# Minibinder variants against a dual specificity protein phosphatase

The target is a dual specificity protein phosphatase.

Target sequence: MAFMSRFSRSRSSSRSPSRKDSERSSPILTVSELERLLYTGKTACNHADEVWPRLYIGDQDIASDRRELAKLGITHILNCAQTKWRGGAEYYAGMNITYHGIEAHDSPTFDMSVNFYPASEFIHKALTSGGKVLVHCTVGVSRSATLVLAYLMIRQNLTLVEAIKTVKDHRGVIPNRGFLRQLNGLDSILRESRKTSP

Starting binder sequence: SRMEELLEEVRRARELSDEEEIRAFERVLEEIIREAEDPEVRRSARRLLDFLRDSPDPADDLGEFDWVISRKIMDEMRYQRRRRQ

Co-folded model of the target and the binder:
């Protein structure tokens, strides 16, 4: 019902009958080209960086800092580097934090793709409930970045290049080459699905 | 320059065993802490060294360390070039 008074109609892109923006604005890149694109991004990483509204990528240091987590208002943690020695829901007992741990190795041969949809569901549920999500690994540049990129592609309908452009200037991330290859695979699947969806 | 040598050392470490690569990263980070002119690069290197030393299984994280160390070396090289001009 509510009308955006003068905003939406003044510069409507619907006046562009020969639109090619979706085809031209979202190229398909090789792994090497994706790495070069990522390198153009921010060079620094804070312990936690907000890369999408209420969605943070962070390192092990912020994940261990209960006081800072409370200050940031983190309600959900996705730990992409859980081991038998580190992580686990009990660390956050009493903090009203919803926790999920994934044991992933930062190796080009590790199959991260099995985690794309479950991680995306966790992040999506957190954000749609009004929560704030920390997705972290040890340094917060490869495993966690990979799953955040997958979330943006799956739930926010971005291509891989669009997702990288969303993240790279907020945090200097660089998923390993195997993860980039797996993200290219996801991108291909999602692009095909969007073409065939009436 | 010394930073170019460190970058090559990181690149060569990729061909070593995980244990040797970890030791190489520690050595490179200690050198950056001692030698970098950019205070932000020094702070970042100290943080990374702490992560590496505190990790119960640093072999799981080697890709992240390789990339971030390499980027900090390149940041320092850019900083030094700007100061020469």
């Amino acid at each position: 019902m509510a009308f955006m008074s003068r905003f939406s109609r003044s510069r409507s892109s619907s006046r562009s009958p020969s639109r090619k923006d979706s085809e031209r604005s979202s190229p398909i890149l090789t792994v090497s080209e994706l790495e070069r694109l990522l390198y153009t991004g921010k060079t620094a990483c804070n312990h936690a960086d907000e890369v999408w509204p209420r969605l943070y990528i962070g390192d092990q240091d912020i994940a261990s800092d209960r006081r800072e987590l409370a200050k940031l208002g983190i309600t959900h943690i996705l730990n992409c580097a859980q081991t038998k020695w580190r992580g686990g829901a009990e660390y956050y007992a009493g903090m009203n934090i919803t926790y999920h741990g994934i044991e992933a190795h930062d190796s080009p041969t590790f199959d991260m793709s099995v985690n794309f949809y479950p991680a995306s569901e966790f992040i999506h549920k957190a954000l749609t409930s009004g929560g704030k999500v920390l997705v972290h690994c040890t340094v917060g540049v490869s495993r966690s970045a990979t799953l955040v990129l997958a979330y943006l592609m799956i739930r926010q309908n971005l291509t891989l290049v669009e997702a990288i452009k969303t993240v790279k200037d907020h945090r200097g991330v660089i998923p390993n080459r195997g993860f980039l290859r797996q993200l290219n695979g996801l991108d291909s699947i999602l692009r095909e699905s969007r073409k065939t969806s009436p | 320059s010394r930073m170019e040598e460190l970058l090559e050392e990181v690149r060569r470490a990729r061909e070593l065993s995980d244990e040797e690569e970890i030791r190489a990263f520690e050595r490179v980070l200690e050198e950056i802490i001692r030698e970098a002119e950019d205070p932000e690069v020094r702070r970042s290197a100290r943080r990374l060294l702490d992560f590496l030393r505190d990790s119960p299984d640093p072999a799981d994280d080697l890709g992240e360390f390789d990339w971030v160390i390499s980027r900090k070396i390149m940041d320092e090289m850019r900083y030094q070039r700007r100061r020469r001009q």

All structures, and all judgments of whether a mutation strengthens, weakens or preserves binding, are computed rather than measured.

## Helix 4 beside target T43 and I174

Variant 1 mutates the starting binder, the first template, from W to F at position 67 and from R to K at position 71. In predicted binding, it underperforms the template. Binder W67 originally rests against target G172 and I174, while R71 hydrogen-bonds to the backbone of target G41 and K42 and lies against T43. The variant yields no reliable pose, and neither mutation can be blamed alone.

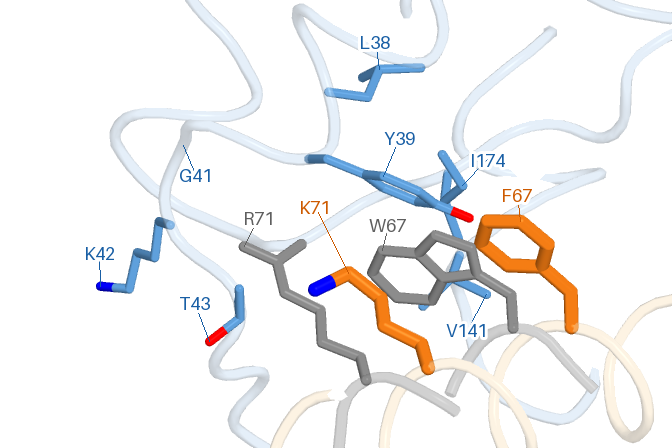
W to F at position 67 and R to K at position 71 (old side chains gray, new orange), with target residues including G41, K42, T43 and I174 in blue. Here and below, any dashes link polar atoms that lie close in one sampled model; a bond that most other predictions lack is treated as absent in the text.

Variant 2, R to N at position 71, is annotated as affinity-neutral in the prediction. The shorter asparagine gives up the arginine's contacts with target G41, K42 and T43 and forms no lasting replacement, suggesting that they are dispensable in this template. The mutation is not kept.

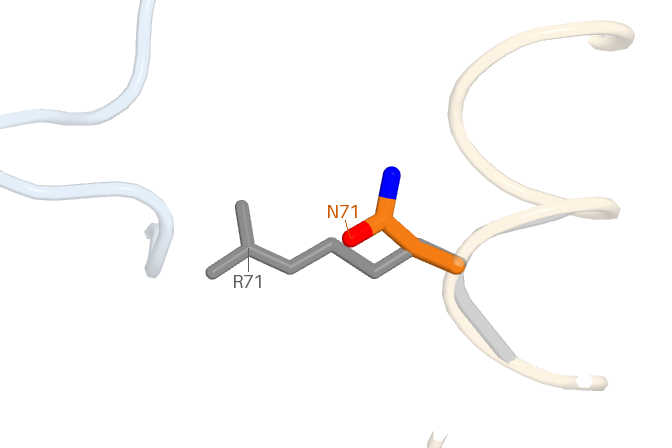
R to N at position 71, with the old binder superimposed on the new pose.

## Helix 3 beside target D59 to D61

Variant 3, D to R at position 50, seems to enhance predicted affinity. The aspartate has no stable partner on the target, whereas the arginine forms a salt bridge with target D61. A long, positive side chain probably suits this acidic patch better than a short, negative one. Binder F51 also gains contact with target Q60, and binder R78 with target Y39. This variant becomes the template.

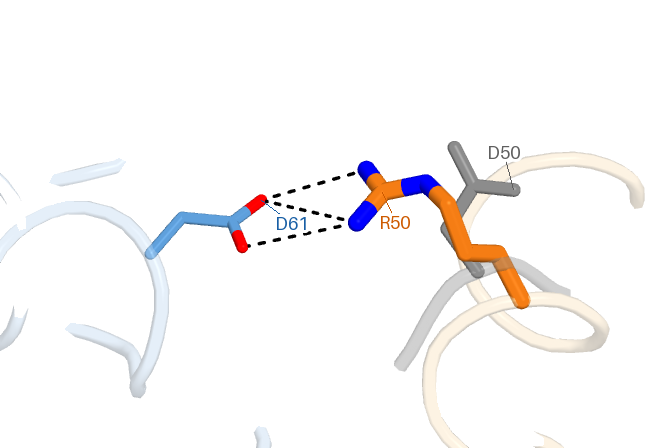
D to R at position 50, with target D61.

Variant 4, F to I at position 51, falls short of the template in modelled binding. The phenylalanine covers target D59, Q60, D61 and V139, but the isoleucine retains only D61. The smaller, branched side chain apparently cannot span the same surface. Binder G63 also loses its backbone hydrogen bond with target D106, and binder R78 leaves target Y39.

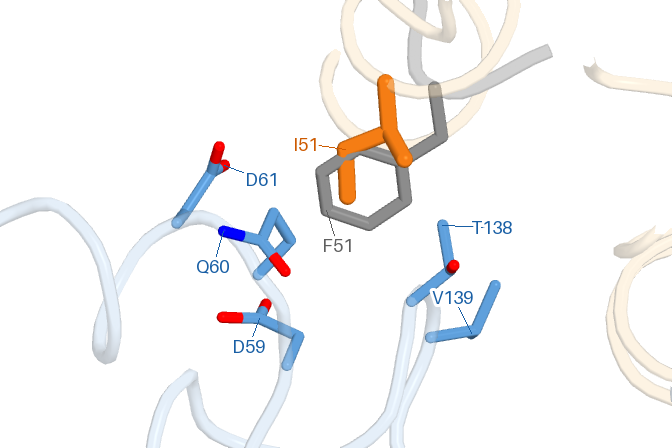
F to I at position 51, with target D59, Q60, D61, T138 and V139.

## Helix 4 along the target's I174 and V139 loops

Variant 5 combines W to M at position 67 with D to R at position 75, and its computed annotation is strongly affinity-enhancing. Where the tryptophan meets only target I174 in this template, the flexible methionine lies along I174, P175 and N176. The arginine keeps the aspartate's packing against target T43 and adds a hydrogen bond to it, although binder R78 loses target Y39. Either mutation, or both, could account for the gain. Both are carried into the new template.

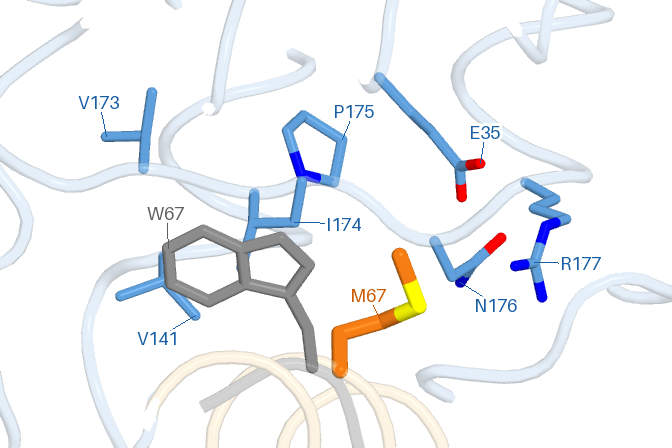
W to M at position 67, with target residues including I174, P175 and N176.

Variant 6, E to D at position 64, appears to diminish predicted affinity sharply. The glutamate hydrogen-bonds to the backbone of target V139, G140, V141 and S142 and forms a salt bridge with R143. Backbone amides and an arginine make a natural cradle for a negative charge, even with target D106 nearby. Aspartate is one methylene shorter and may not reach as well, though the variant cannot be placed with confidence.

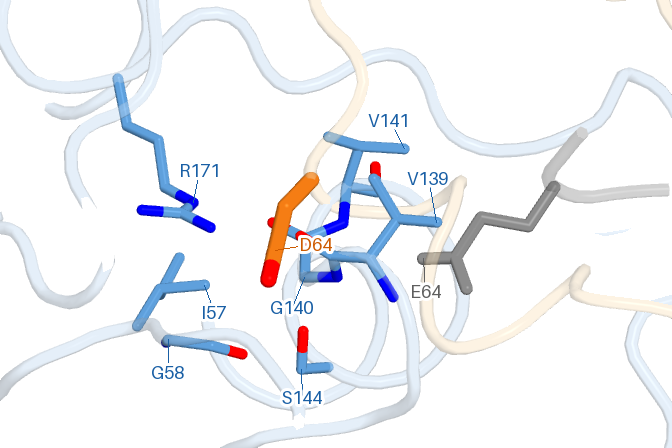
E to D at position 64, overlaid on the earlier design's pose, with target residues including V139, G140 and V141.

With F to Y at position 65, variant 7 is predicted to bind less well than the template. The phenylalanine sits against target T138 and V139, while the tyrosine keeps only V139. Other contacts rearrange: binder R47 gains a salt bridge with target D59, for example, and binder E64 loses its backbone hydrogen bond to target D106. The added hydroxyl may nudge the binder into a poorer fit.

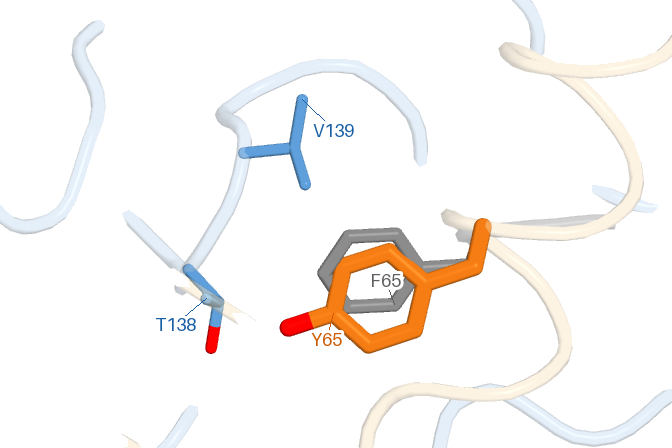
F to Y at position 65, with target T138 and V139.

## The flanks of the interface

Variant 8 pairs D to V at position 57 with M to W at position 74 and is computed to be strongly affinity-reducing. In the template, binder loop residue D57 only grazes target W85, and binder M74 lies against target Y39. A bulky tryptophan might crowd Y39, or valine might disturb the loop, but without a dependable pose the cause stays open.

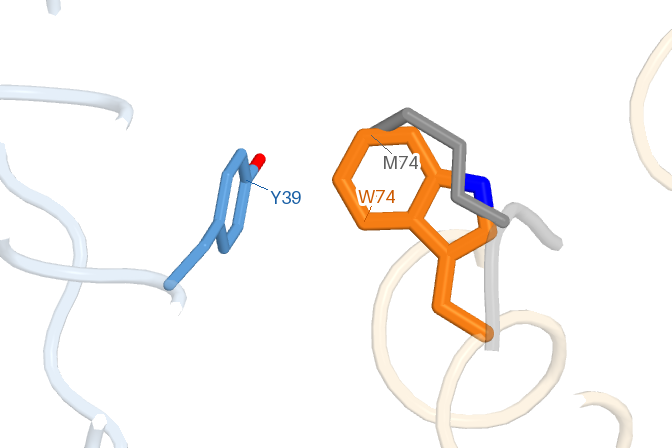
M to W at position 74, with target Y39.

In variant 9, R to Y at position 50 and V to Y at position 68 seem to lower predicted affinity greatly. The salt bridge from position 50 to target D61 gives way to a glancing contact. Position 68 trades marginal contact with target V141 and I174 for packing against V139. Losing the charge pair is a plausible cause, though the added bulk at 68 may contribute.

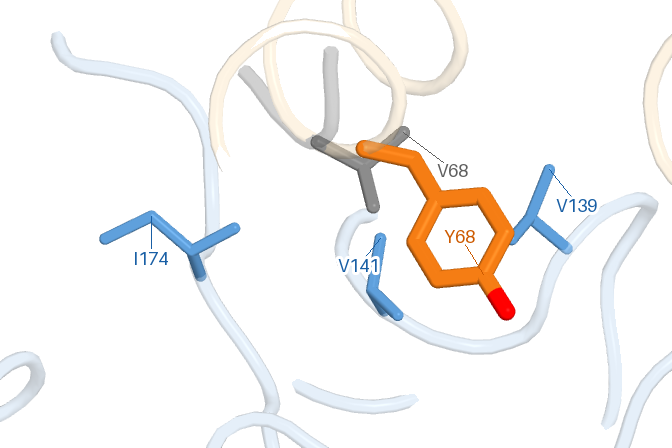
V to Y at position 68, with target V139, V141 and I174.

Variant 10, with E to F at position 40 and K to V at position 72, parallels the template in predicted binding. The glutamate only brushes target T43 and A44, and the phenylalanine settles against A44. The valine loses the lysine's hydrogen bond to the backbone of target T43. These effects may be small or may cancel, and neither mutation is kept.

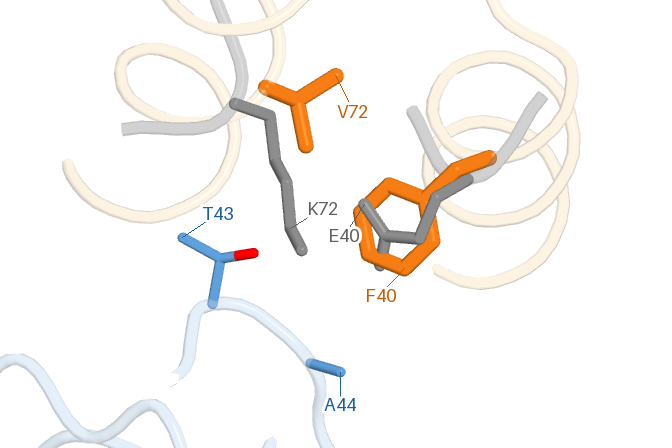
E to F at position 40 and K to V at position 72, with target T43 and A44.

For variant 11, E to D at position 40, the computed annotation is affinity-neutral. The shorter acid drops the faint contact with target T43 and A44, and binder R75 stops packing against T43. These contacts appear to contribute little, and the template is unchanged.

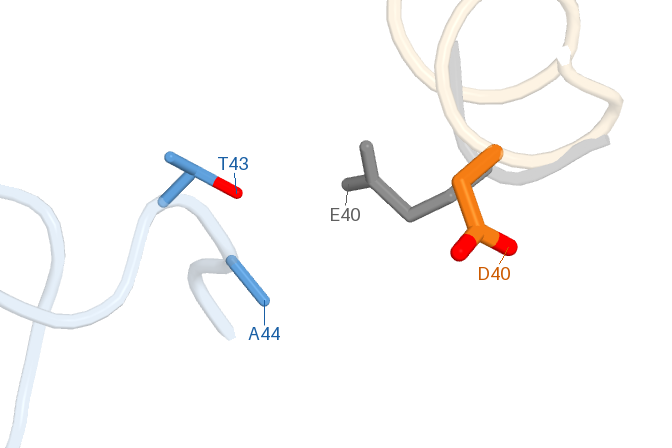
E to D at position 40, with target T43 and A44.

Variant 12, with P to E at position 56 and G to H at position 63, seems to diminish modelled affinity. The proline skims target W85 and R86, whereas the glutamate hydrogen-bonds to T83 and leans on W85. The histidine contacts target D106 and P108 but lacks the glycine's backbone hydrogen bond with D106. Elsewhere, packing is both gained and lost, and hydrogen bonds from binder D60 to target R143 and from binder R71 to target V173 disappear. The new contacts may not repay the lost hydrogen bonds.

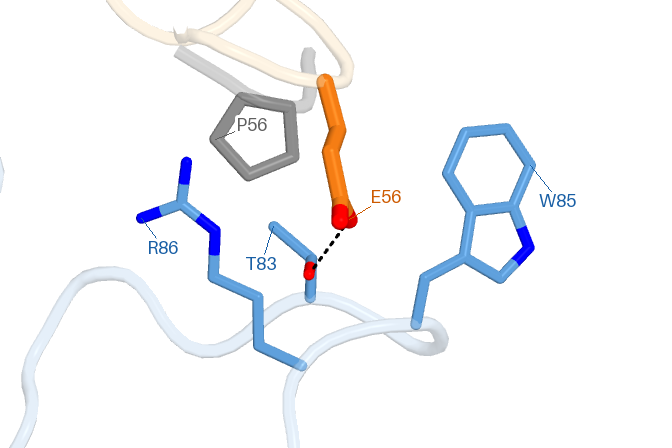
P to E at position 56, with target T83, W85 and R86.

Variant 13 carries R to H at position 50 and F to I at position 51, and its predicted binding falls far below the template's. The histidine, likely mostly uncharged, scarcely reaches target D61, and the salt bridge is gone. The isoleucine keeps target D59 and D61 but loses Q60 and V139. Binder D60 and G63 also lose backbone hydrogen bonds. The drop exceeds that of variant 4, which fits a role for binder R50, although the templates differ.

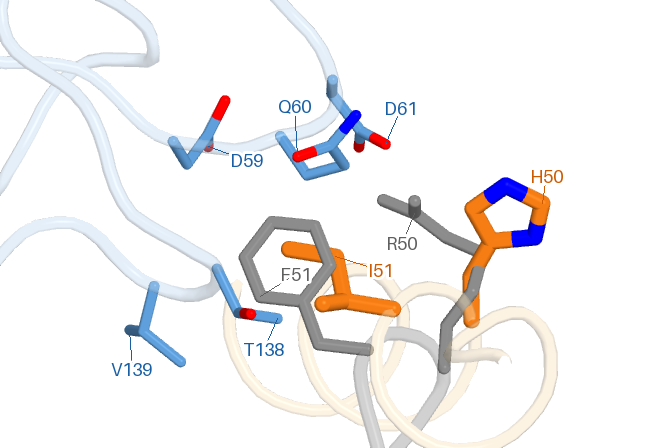
R to H at position 50 and F to I at position 51, with target D59, Q60, D61, T138 and V139.

## The V139 to R143 pocket and the neighbouring I174 loop

Variant 14, with P to F at position 56 and M to N at position 67, is predicted to be strongly affinity-reducing. In the template, the proline makes only slight contact with target W85 and R86, while the methionine covers target I174 to N176. No trustworthy pose emerges for the variant. A short, polar asparagine may suit that partly nonpolar surface poorly, and replacing proline may also loosen the binder's loop.

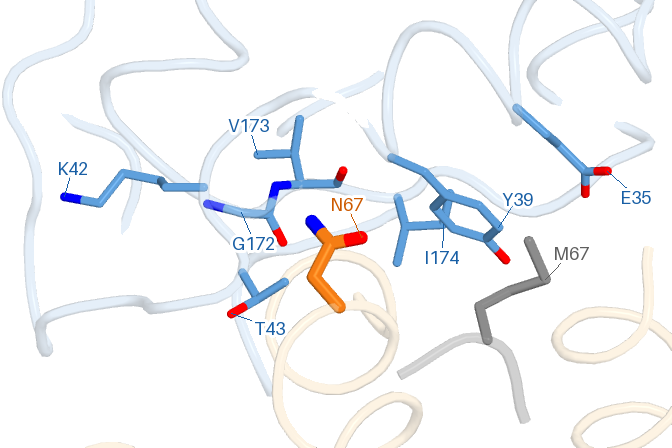
M to N at position 67, overlaid on the earlier design's pose, with target residues including G172, V173 and I174.

In variant 15, F to L at position 51 and E to D at position 64 appear to weaken predicted affinity severely. The leucine keeps target V139 but loses D59, Q60 and D61. The aspartate still pairs with target R143 and bonds to the backbone of V139 and S142, yet misses G140 and V141. This supports the idea that aspartate is too short, although both mutations may share in the loss.

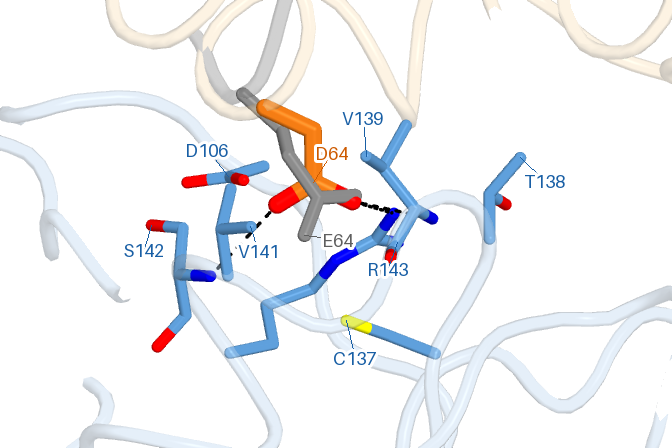
E to D at position 64, with target residues including D106, V139, V141, S142 and R143.

Variant 16, E to I at position 64, underperforms the template by a wide margin in computed binding. Its pose is uncertain, but an isoleucine side chain can neither accept the glutamate's hydrogen bonds from target V139 to S142 nor pair with R143. Together with variant 6, this suggests that the pocket needs both charge and reach.

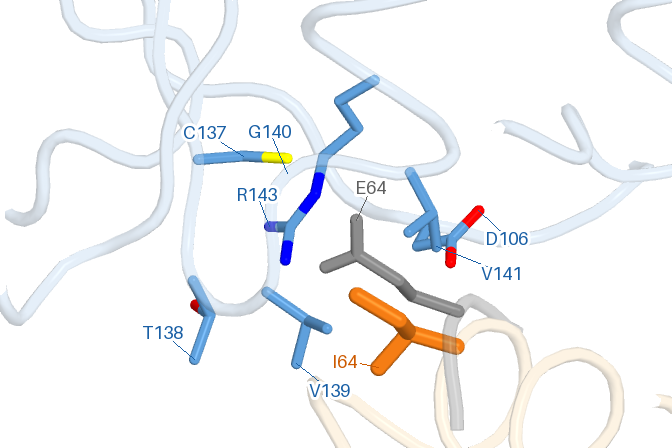
E to I at position 64, with target residues including C137, V139, G140, V141 and R143.

Variant 17 combines E to K at position 40 with M to I at position 67, and the prediction marks it as strongly affinity-reducing. The template's glutamate is only loosely in touch with target T43 and A44, whereas its methionine packs along target I174 to N176. Position 40 tolerates other substitutions, so the β-branched isoleucine is a reasonable suspect. However, the charge reversal is not tested alone, and there is no reliable pose to consult.

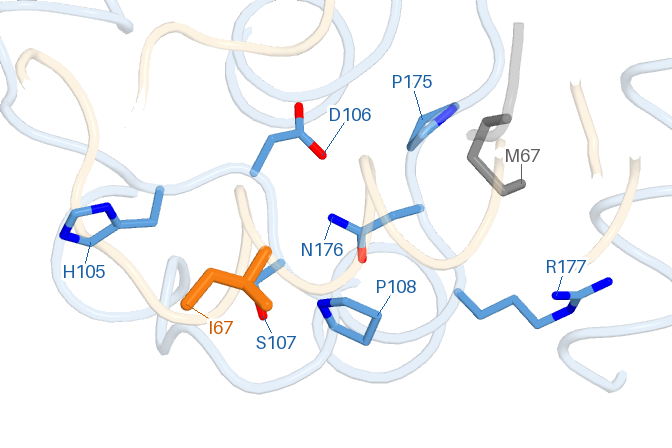
M to I at position 67, overlaid on the earlier design's pose, with target residues including D106, P175 and N176.

Variant 18, M to L at position 67, seems to leave predicted affinity intact. The leucine retains target I174 and N176 but not P175, while binder R71 shifts from target L38 and Y39 toward G172 and I174. A nonpolar side chain of similar size apparently serves about as well. The template keeps methionine.

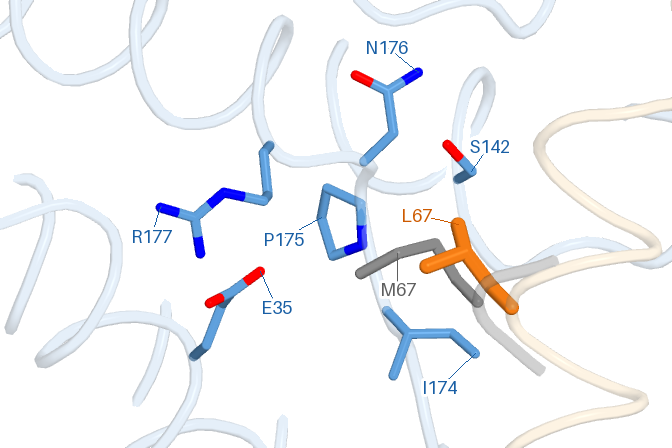
M to L at position 67, with target residues including I174, P175 and N176.

## The interface as a whole

The best design is variant 5, which carries D to R at position 50, W to M at position 67 and D to R at position 75. It is predicted to bind far better than the starting binder, and its interface is modelled with confidence.

Final binder sequence: SRMEELLEEVRRARELSDEEEIRAFERVLEEIIREAEDPEVRRSARRLLRFLRDSPDPADDLGEFDMVISRKIMREMRYQRRRRQ

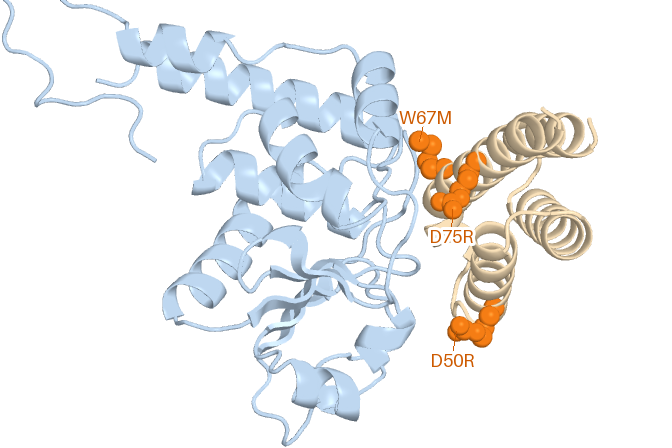
The final complex, with the target pale blue, the binder pale orange and the side chains that differ from the start as orange spheres.

The predictions favor a glutamate at binder position 64, long enough to engage the backbone of target V139 to S142 while pairing with R143. Around it, binder D60 and G63 make backbone hydrogen bonds with target D106, and binder D61 engages target T138 and R143. They also favor arginine at position 50 opposite target D61, and phenylalanines at 51 and 65 to cover target D59 to D61, T138 and V139. Methionine or leucine at 67 suits the target's I174 loop, in company with arginine at 75 beside target T43.

The predictions disfavor shortening or neutralizing E64, replacing F51 with a smaller aliphatic residue, and adding a hydroxyl to F65. Tyrosine or histidine at 50, histidine at 63, asparagine or isoleucine at 67, and large aromatics at 68 or 74 also warrant caution, although each is tested only alongside another mutation. Binder positions 40, 71 and 72 accept some substitutions with little predicted effect.